Q: What are the target and the starting design?

A: The target is the addiction module toxin RelE from Bacteroidales, possibly just one domain of it: MRTLYRTLEFDEFYETLDERVKTKFKYTFEVIKSVYALPVKYVKRLEGTDLYEMRVSVGYNEYRTVLFAVDNENIILSTKIILLNGFLKKSSKDYQKQIAKARRILKDLEL

The starting nanobody, numbered sequentially along its chain, is: QVQLVESGGGLVQAGGSLRLSCAASGFTLGELLNRWYRQAPGKEREWVAAIWSDDGSTYYADSVKGRFTISRDNAKNTVYLQMNSLKPEDTAVYYCNVLSFYEGRILGNYWGQGTQVTVSA

This is the structural model for those sequences.
Amino acid sequence: MRTLYRTLEFDEFYETLDERVKTKFKYTFEVIKSVYALPVKYVKRLEGTDLYEMRVSVGYNEYRTVLFAVDNENIILSTKIILLNGFLKKSSKDYQKQIAKARRILKDLEL
Amino acid sequence: QVQLVESGGGLVQAGGSLRLSCAASGFTLGELLNRWYRQAPGKEREWVAAIWSDDGSTYYADSVKGRFTISRDNAKNTVYLQMNSLKPEDTAVYYCNVLSFYEGRILGNYWGQGTQVTVSA
Repeated sequence: MRTLYRTLEFDEFYETLDERVKTKFKYTFEVIKSVYALPVKYVKRLEGTDLYEMRVSVGYNEYRTVLFAVDNENIILSTKIILLNGFLKKSSKDYQKQIAKARRILKDLEL
Repeated sequence: QVQLVESGGGLVQAGGSLRLSCAASGFTLGELLNRWYRQAPGKEREWVAAIWSDDGSTYYADSVKGRFTISRDNAKNTVYLQMNSLKPEDTAVYYCNVLSFYEGRILGNYWGQGTQVTVSA
């Protein structure tokens, strides 16, 4: 149903993850690809923006990936989604740096 | 080396039509997002239309919807923009763009040199 496209930044992050975490990411990818109604557990819109975050929890670690729905502002209706960057959620300051990074990646792709 | 070459621009009266072409070379196998942008003097470049090579799906800016049609000839590696019912406000340099992918990974964002379209009243 939906196609996920990856940036270099996302792939660099993804390759730092151990296999247990990658397995949860792969499961979450399949949910986003095939499940029409995306539960907030997996995907949430970033308030005041046209961006979304994919959410993966492993133990006490909360991983995030910033998503952009290229073909529709509403991710539920989207079939083309870009994984901009991923990170382990740490502090509010670090989180804002990661969102700023995602915006720069998006601007470089002129989306 | 990737190259994009636009052609088909020119001067046309309002209400007229033009067909722009964008010939691509140097791409390896993979998925492409082909886009057209335009930039009028003193304005920011704006997106016009897009077509995905994998499923042929098309998308348009509201300002051109119903008047412009984007299409792709995969055998020739060429993208077209059919522009009908042209208006003076369509006057701009039109740019071809390609966002390329391989196995889902974004490889690059490439631009053509642009072709001038002028619509007289």

Structures and outcomes alike are computed predictions, and none comes from a lab measurement.

Q: What does F101Y do in the binder's CDR3?

A: It is expected to help, and becomes the current lead. Both rings rest against the target's Tyr5. The binder's Leu32 and Ile106 now meet Tyr5 too, while Trp52 leaves it, and Glu31 and Tyr37 lose hydrogen bonds to the target. The added hydroxyl has no evident partner, so the gain may come from repacking around Tyr5.

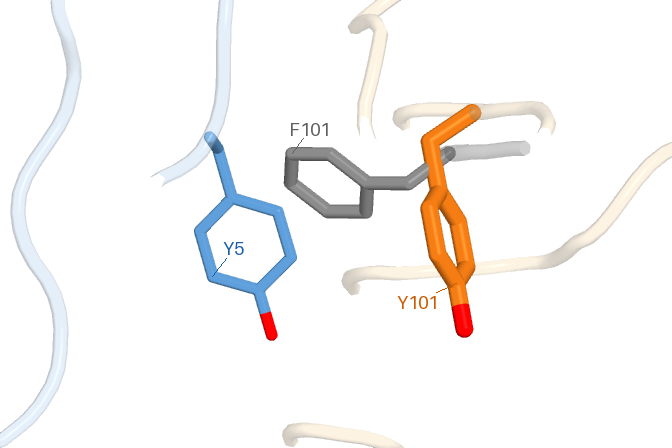
F101Y beside the target's Tyr5, with the old side chain gray, the new one orange and target residues blue. Only one of the repeated predictions is pictured each time, with dashes for its possible hydrogen bonds; some don't hold up in repeat predictions, and the text doesn't count them.

Q: What about R105Y with I106S, in the same loop?

A: The pair is expected to hurt badly. In the current lead, Arg105 forms a salt bridge with the target's Asp11, and Ile106 nestles against the target's Tyr5, Ile82 and Leu109. The variant removes both a charge and a hydrophobic side chain, and cannot be placed reliably on the target.

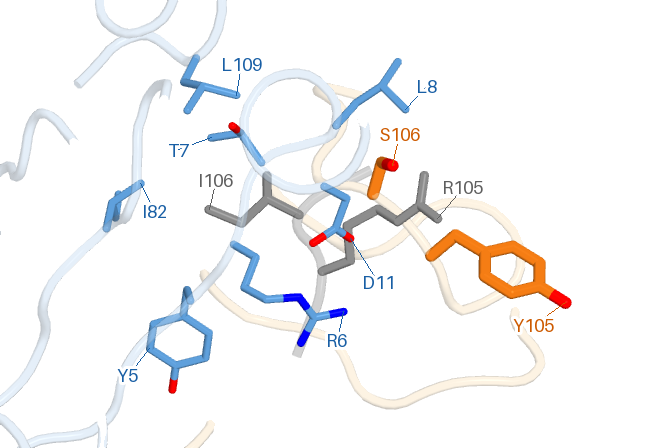
R105Y and I106S, overlaid on the earlier pose, near the target's Tyr5, Asp11, Ile82 and Leu109.

Q: How does S100A, also in CDR3, fare?

A: It is expected to reduce affinity, so Ser100 stays. Neither serine nor alanine keeps steady contact with the target, though the binder's Asp54 loses its packing against the target's Lys80. The contacts explain little; perhaps the serine hydroxyl supports the loop's shape.

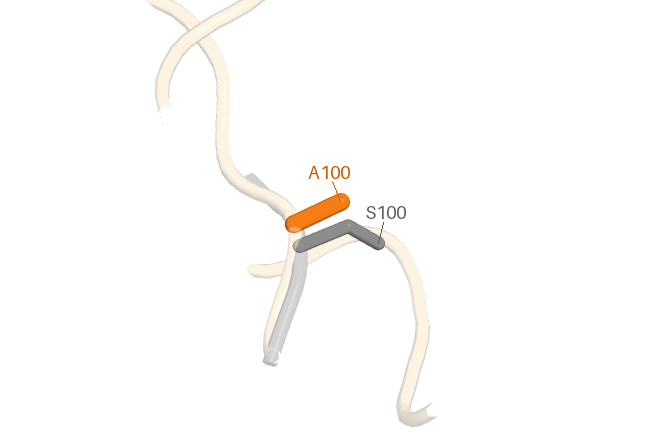
S100A, with no target residue close enough to draw.

Q: And E103T together with R105Y?

A: A large drop in affinity is expected. Tyr105 lies against the target's Leu8 and Asp11 but cannot supply arginine's salt bridge. Thr103 loses the hydrogen bond that Glu103's backbone makes to the target's Arg6, and framework Trp111 parts from the target's Glu110. Either mutation could be responsible.

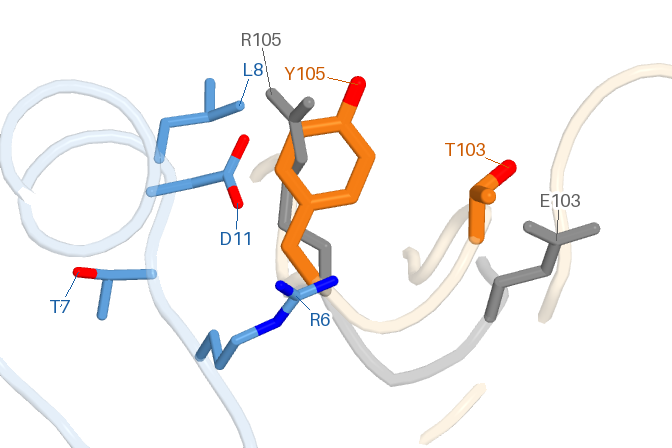
E103T and R105Y near the target's Arg6, Leu8 and Asp11.

Q: What happens with L99H, near the start of CDR3?

A: This mutation is expected to hurt severely. Leu99 only grazes the target's Leu109 and Leu111, yet with histidine the model finds no dependable binding arrangement. A polar ring may suit those greasy neighbours poorly or disturb the loop's base.

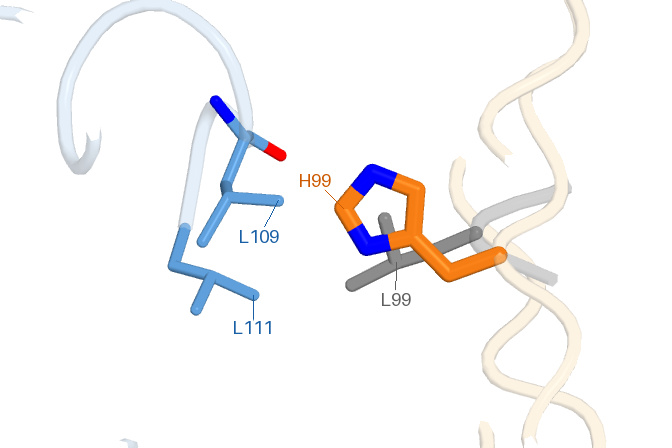
L99H near the target's Leu109 and Leu111.

Q: Suppose D55Y in CDR2 is combined with I106W?

A: Together they are expected to reduce affinity sharply. The binder gives up Asp55's salt bridge to the target's Lys80, and a bulky indole replaces Ile106 where it fits among the target's Tyr5, Ile82 and Leu109. The complex becomes uncertain, and lost charge cannot be separated from possible crowding.

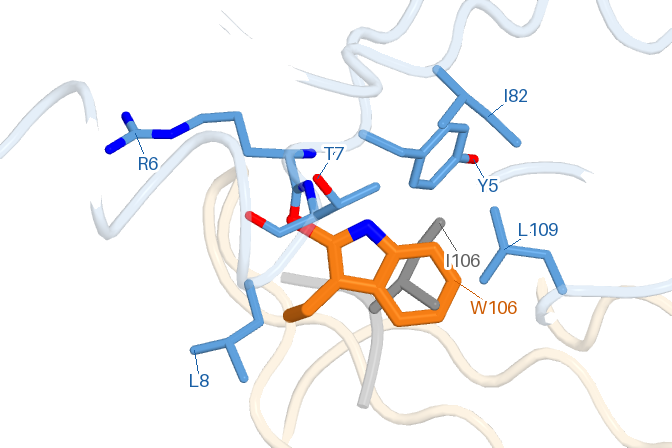
I106W among the target's Tyr5, Arg6, Ile82 and Leu109.

Q: What does I106S do alone?

A: It is expected to hurt greatly, leaving no trustworthy pose. Ile106 combines hydrophobic contact with a backbone-to-backbone hydrogen bond to the target's Arg6. Serine could make that bond in principle, but is probably too small and polar to hold the loop there. This mutation would suffice to account for the earlier loss alongside R105Y.

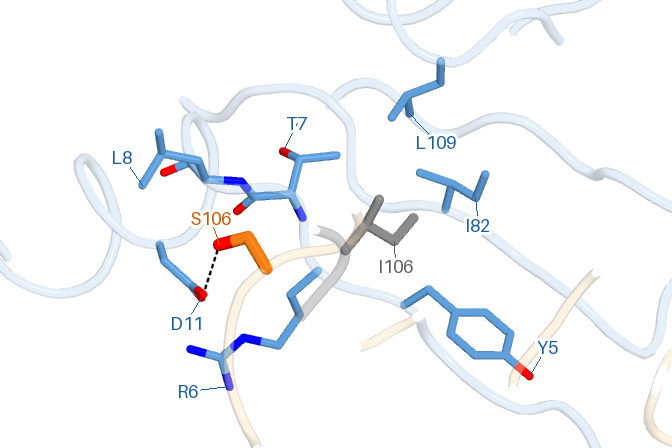
I106S near the target's Tyr5, Arg6, Ile82 and Leu109.

Q: How about L99F plus R105W?

A: Affinity is expected to fall steeply. Phenylalanine adds bulk where Leu99 skims the target's Leu109 and Leu111, and tryptophan cannot replace Arg105's charge pairing with the target's Asp11. The predicted placement is unreliable, and the mutations' separate shares are unknown.

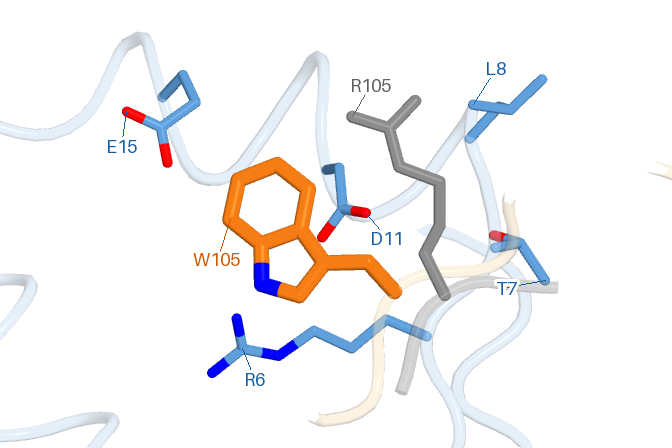
R105W near the target's Leu8, Asp11 and Glu15.

Q: What comes of I106L?

A: It is expected to hurt heavily. Leucine matches isoleucine in size and greasiness, but branches one carbon farther from the backbone, and the model no longer settles on a complex. The patch formed by the target's Tyr5, Ile82 and Leu109 seems to select for shape as well as hydrophobicity.

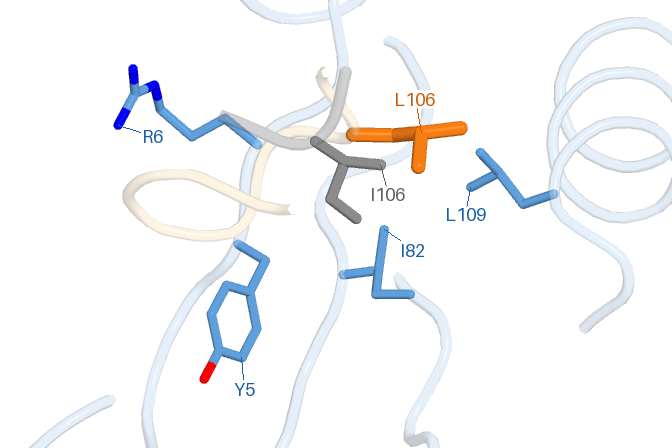
I106L, overlaid on the earlier pose, with the target's Tyr5, Arg6, Ile82 and Leu109.

Q: And Y101H with N109K, both in CDR3?

A: Affinity is expected to stay about the same, and the current lead stands. His101 only brushes the target's Tyr5. Asn109 hydrogen-bonds to the backbone of the target's Asp108 and Leu109; lysine keeps the first bond and trades the second for a salt bridge to the target's Glu110, which the binder's Trp111 stops touching. Gains and losses may cancel.

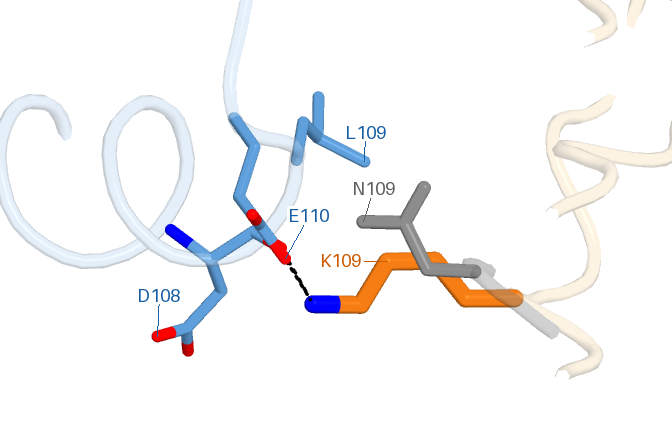
N109K beside the target's Asp108, Leu109 and Glu110.

Q: What about G30D in CDR1 with W52F in CDR2?

A: This variant is expected to enhance affinity and becomes the current lead, retaining F101Y. Position 30 has no steady target contact before or after. Trp52 sits against the target's Val70 and Lys80, and Phe52 also reaches Asp71, while the binder's Asp54 and Ile106 each shed some packing. The smaller ring may seat better, but neither mutation can be credited alone.

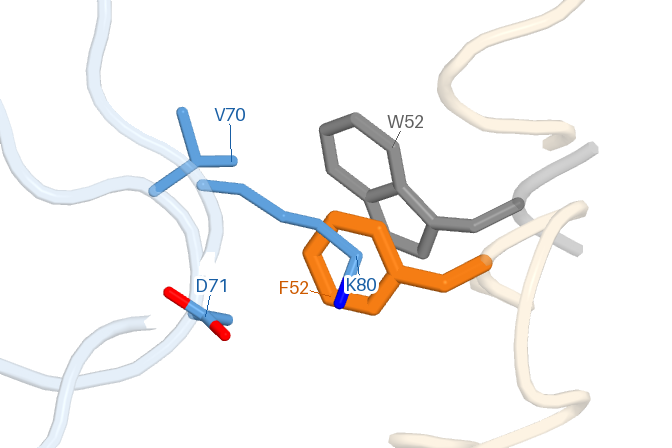
W52F against the target's Val70, Asp71 and Lys80.

Q: How does R105Q compare with that design?

A: It is expected to reduce affinity drastically. Arg105 lies along the target's Leu8 and pairs with Asp11, despite sitting near the target's similarly charged Arg6. Neutral glutamine would ease that repulsion, yet no reliable pose remains, suggesting that the salt bridge is worth more than the repulsion costs.

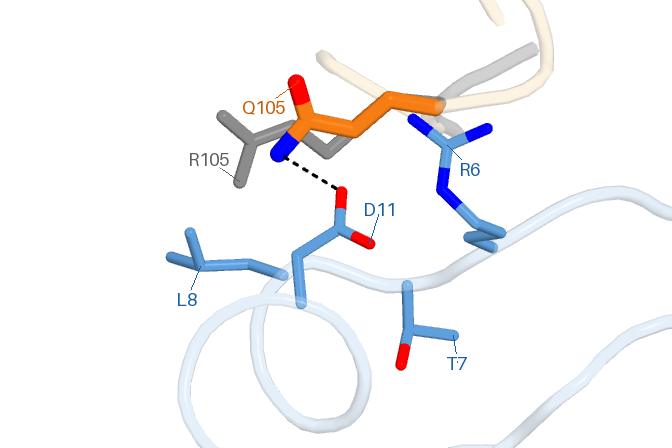
R105Q near the target's Arg6, Leu8 and Asp11.

Q: What is the effect of Y101M?

A: Methionine is expected to hurt. It still meets the target's Tyr5, and the binder's Asp54, Leu99 and Ile106 even add contacts, so the contacts alone do not explain the decline. A flat ring may complement Tyr5 better than a flexible chain does.

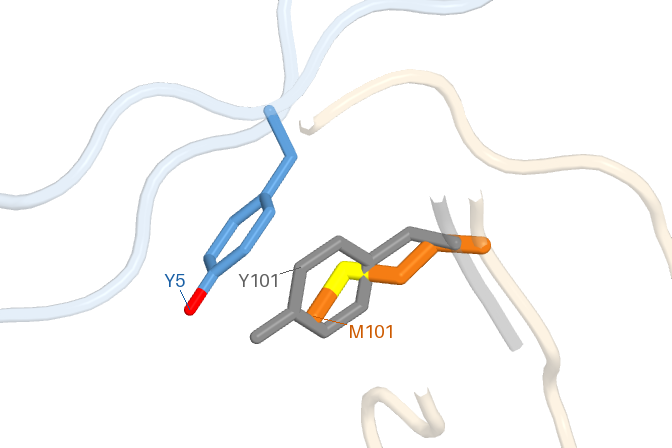
Y101M beside the target's Tyr5.

Q: And E103D combined with R105Q?

A: The combination is expected to hurt considerably. Asp103 preserves the backbone hydrogen bond to the target's Arg6, while Gln105 offers the target's Asp11 a hydrogen bond in place of the salt bridge. The binder's Phe52 also shifts from the target's Val70 and Asp71 to Tyr5. Given R105Q's result alone, the missing charge is a likely cause.

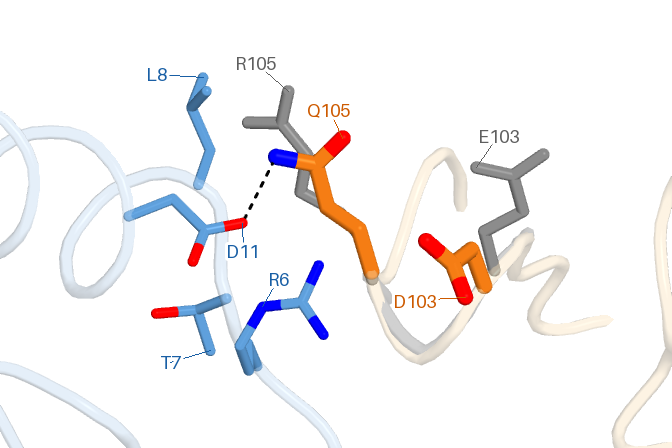
E103D and R105Q near the target's Arg6, Leu8 and Asp11.

Q: What does Y101R do?

A: A major loss of affinity is expected. Arginine still lies against the target's Tyr5, but the binder's Phe52 loses the target's Asp71, and Asn109 loses its bond to the backbone of the target's Leu109. A flexible, charged side chain may be awkward here, with the target's Arg6 next along the strand.

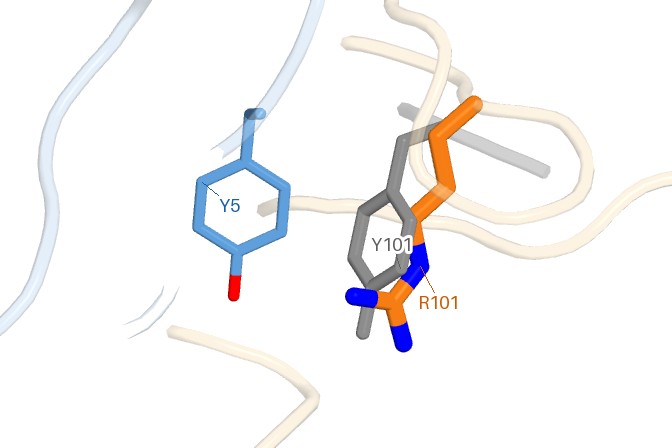
Y101R beside the target's Tyr5.

Q: What about F52L in CDR2?

A: It is expected to reduce affinity greatly, and the binder's placement becomes doubtful. Phe52 spans the target's Val70, Asp71 and Lys80. Leucine is hydrophobic too, but probably lacks the broad, flat face that phenylalanine and tryptophan offer this surface.

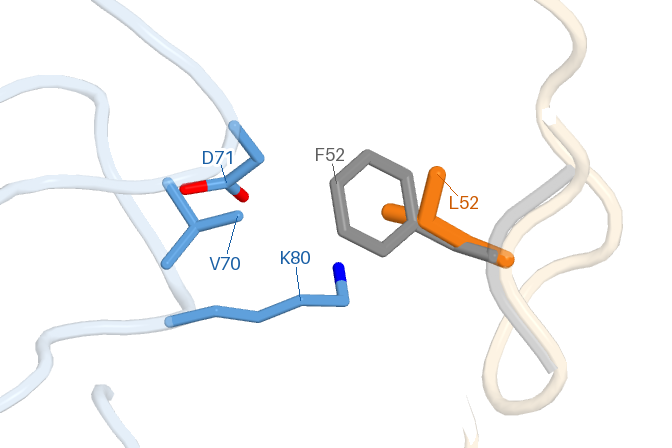
F52L, overlaid on the earlier pose, with the target's Val70, Asp71 and Lys80.

Q: How does R105S with I106V fare?

A: These mutations are expected to hurt a great deal, with no convincing complex predicted. Serine removes the salt bridge to the target's Asp11. Valine keeps isoleucine's branching but offers one carbon less to the target's Tyr5, Arg6 and Leu109. Valine's own effect remains unresolved.

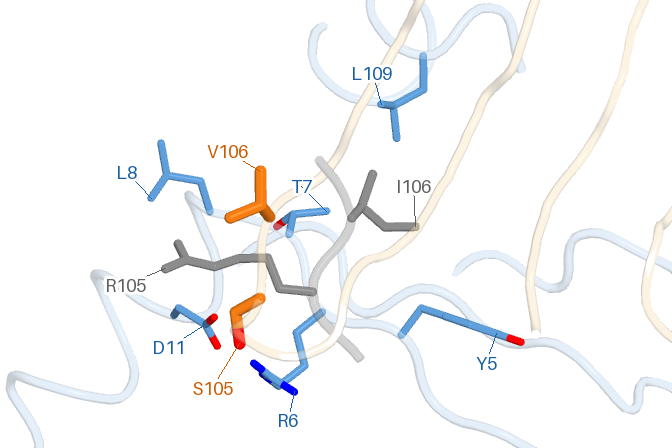
R105S and I106V, overlaid on the earlier pose, near the target's Tyr5, Arg6, Asp11 and Leu109.

Q: Which design is best overall?

A: The one carrying G30D, W52F and F101Y. It has a confidently modelled interface and is expected to bind far better than the start: QVQLVESGGGLVQAGGSLRLSCAASGFTLDELLNRWYRQAPGKEREWVAAIFSDDGSTYYADSVKGRFTISRDNAKNTVYLQMNSLKPEDTAVYYCNVLSYYEGRILGNYWGQGTQVTVSA

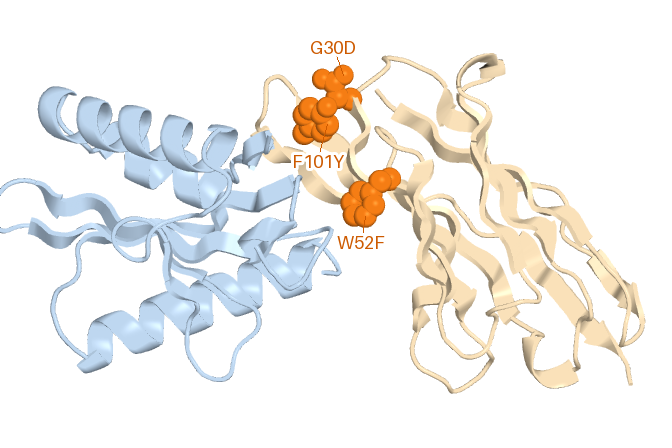
The final complex, with the target pale blue, the binder pale orange and side chains that differ from the start as orange spheres.

Q: What does this target want from a binder?

A: The predictions favor a CDR3 that hydrogen-bonds through its backbone to the target's Arg6, using positions 103, 104 and 106. They favor arginine at 105, facing the target's Asp11, and isoleucine at 106, against the target's Tyr5 and Leu109. Aromatic rings suit binder positions 101 and 52: tyrosine beside the target's Tyr5, and phenylalanine over its Val70, Asp71 and Lys80.

Around that core, the binder's Asp54 and Asp55 pair with the target's Lys80, while Arg35, Arg45, Asn109 and Trp111 hold the target's Asp108 to Glu110, though no single mutation isolates those contacts. The predictions also favor keeping the binder's Leu99 and Ser100, despite their scant contact. They argue against removing the charge at 105, reshaping 106 even to leucine, or replacing the rings at 52 and 101 with flexible chains.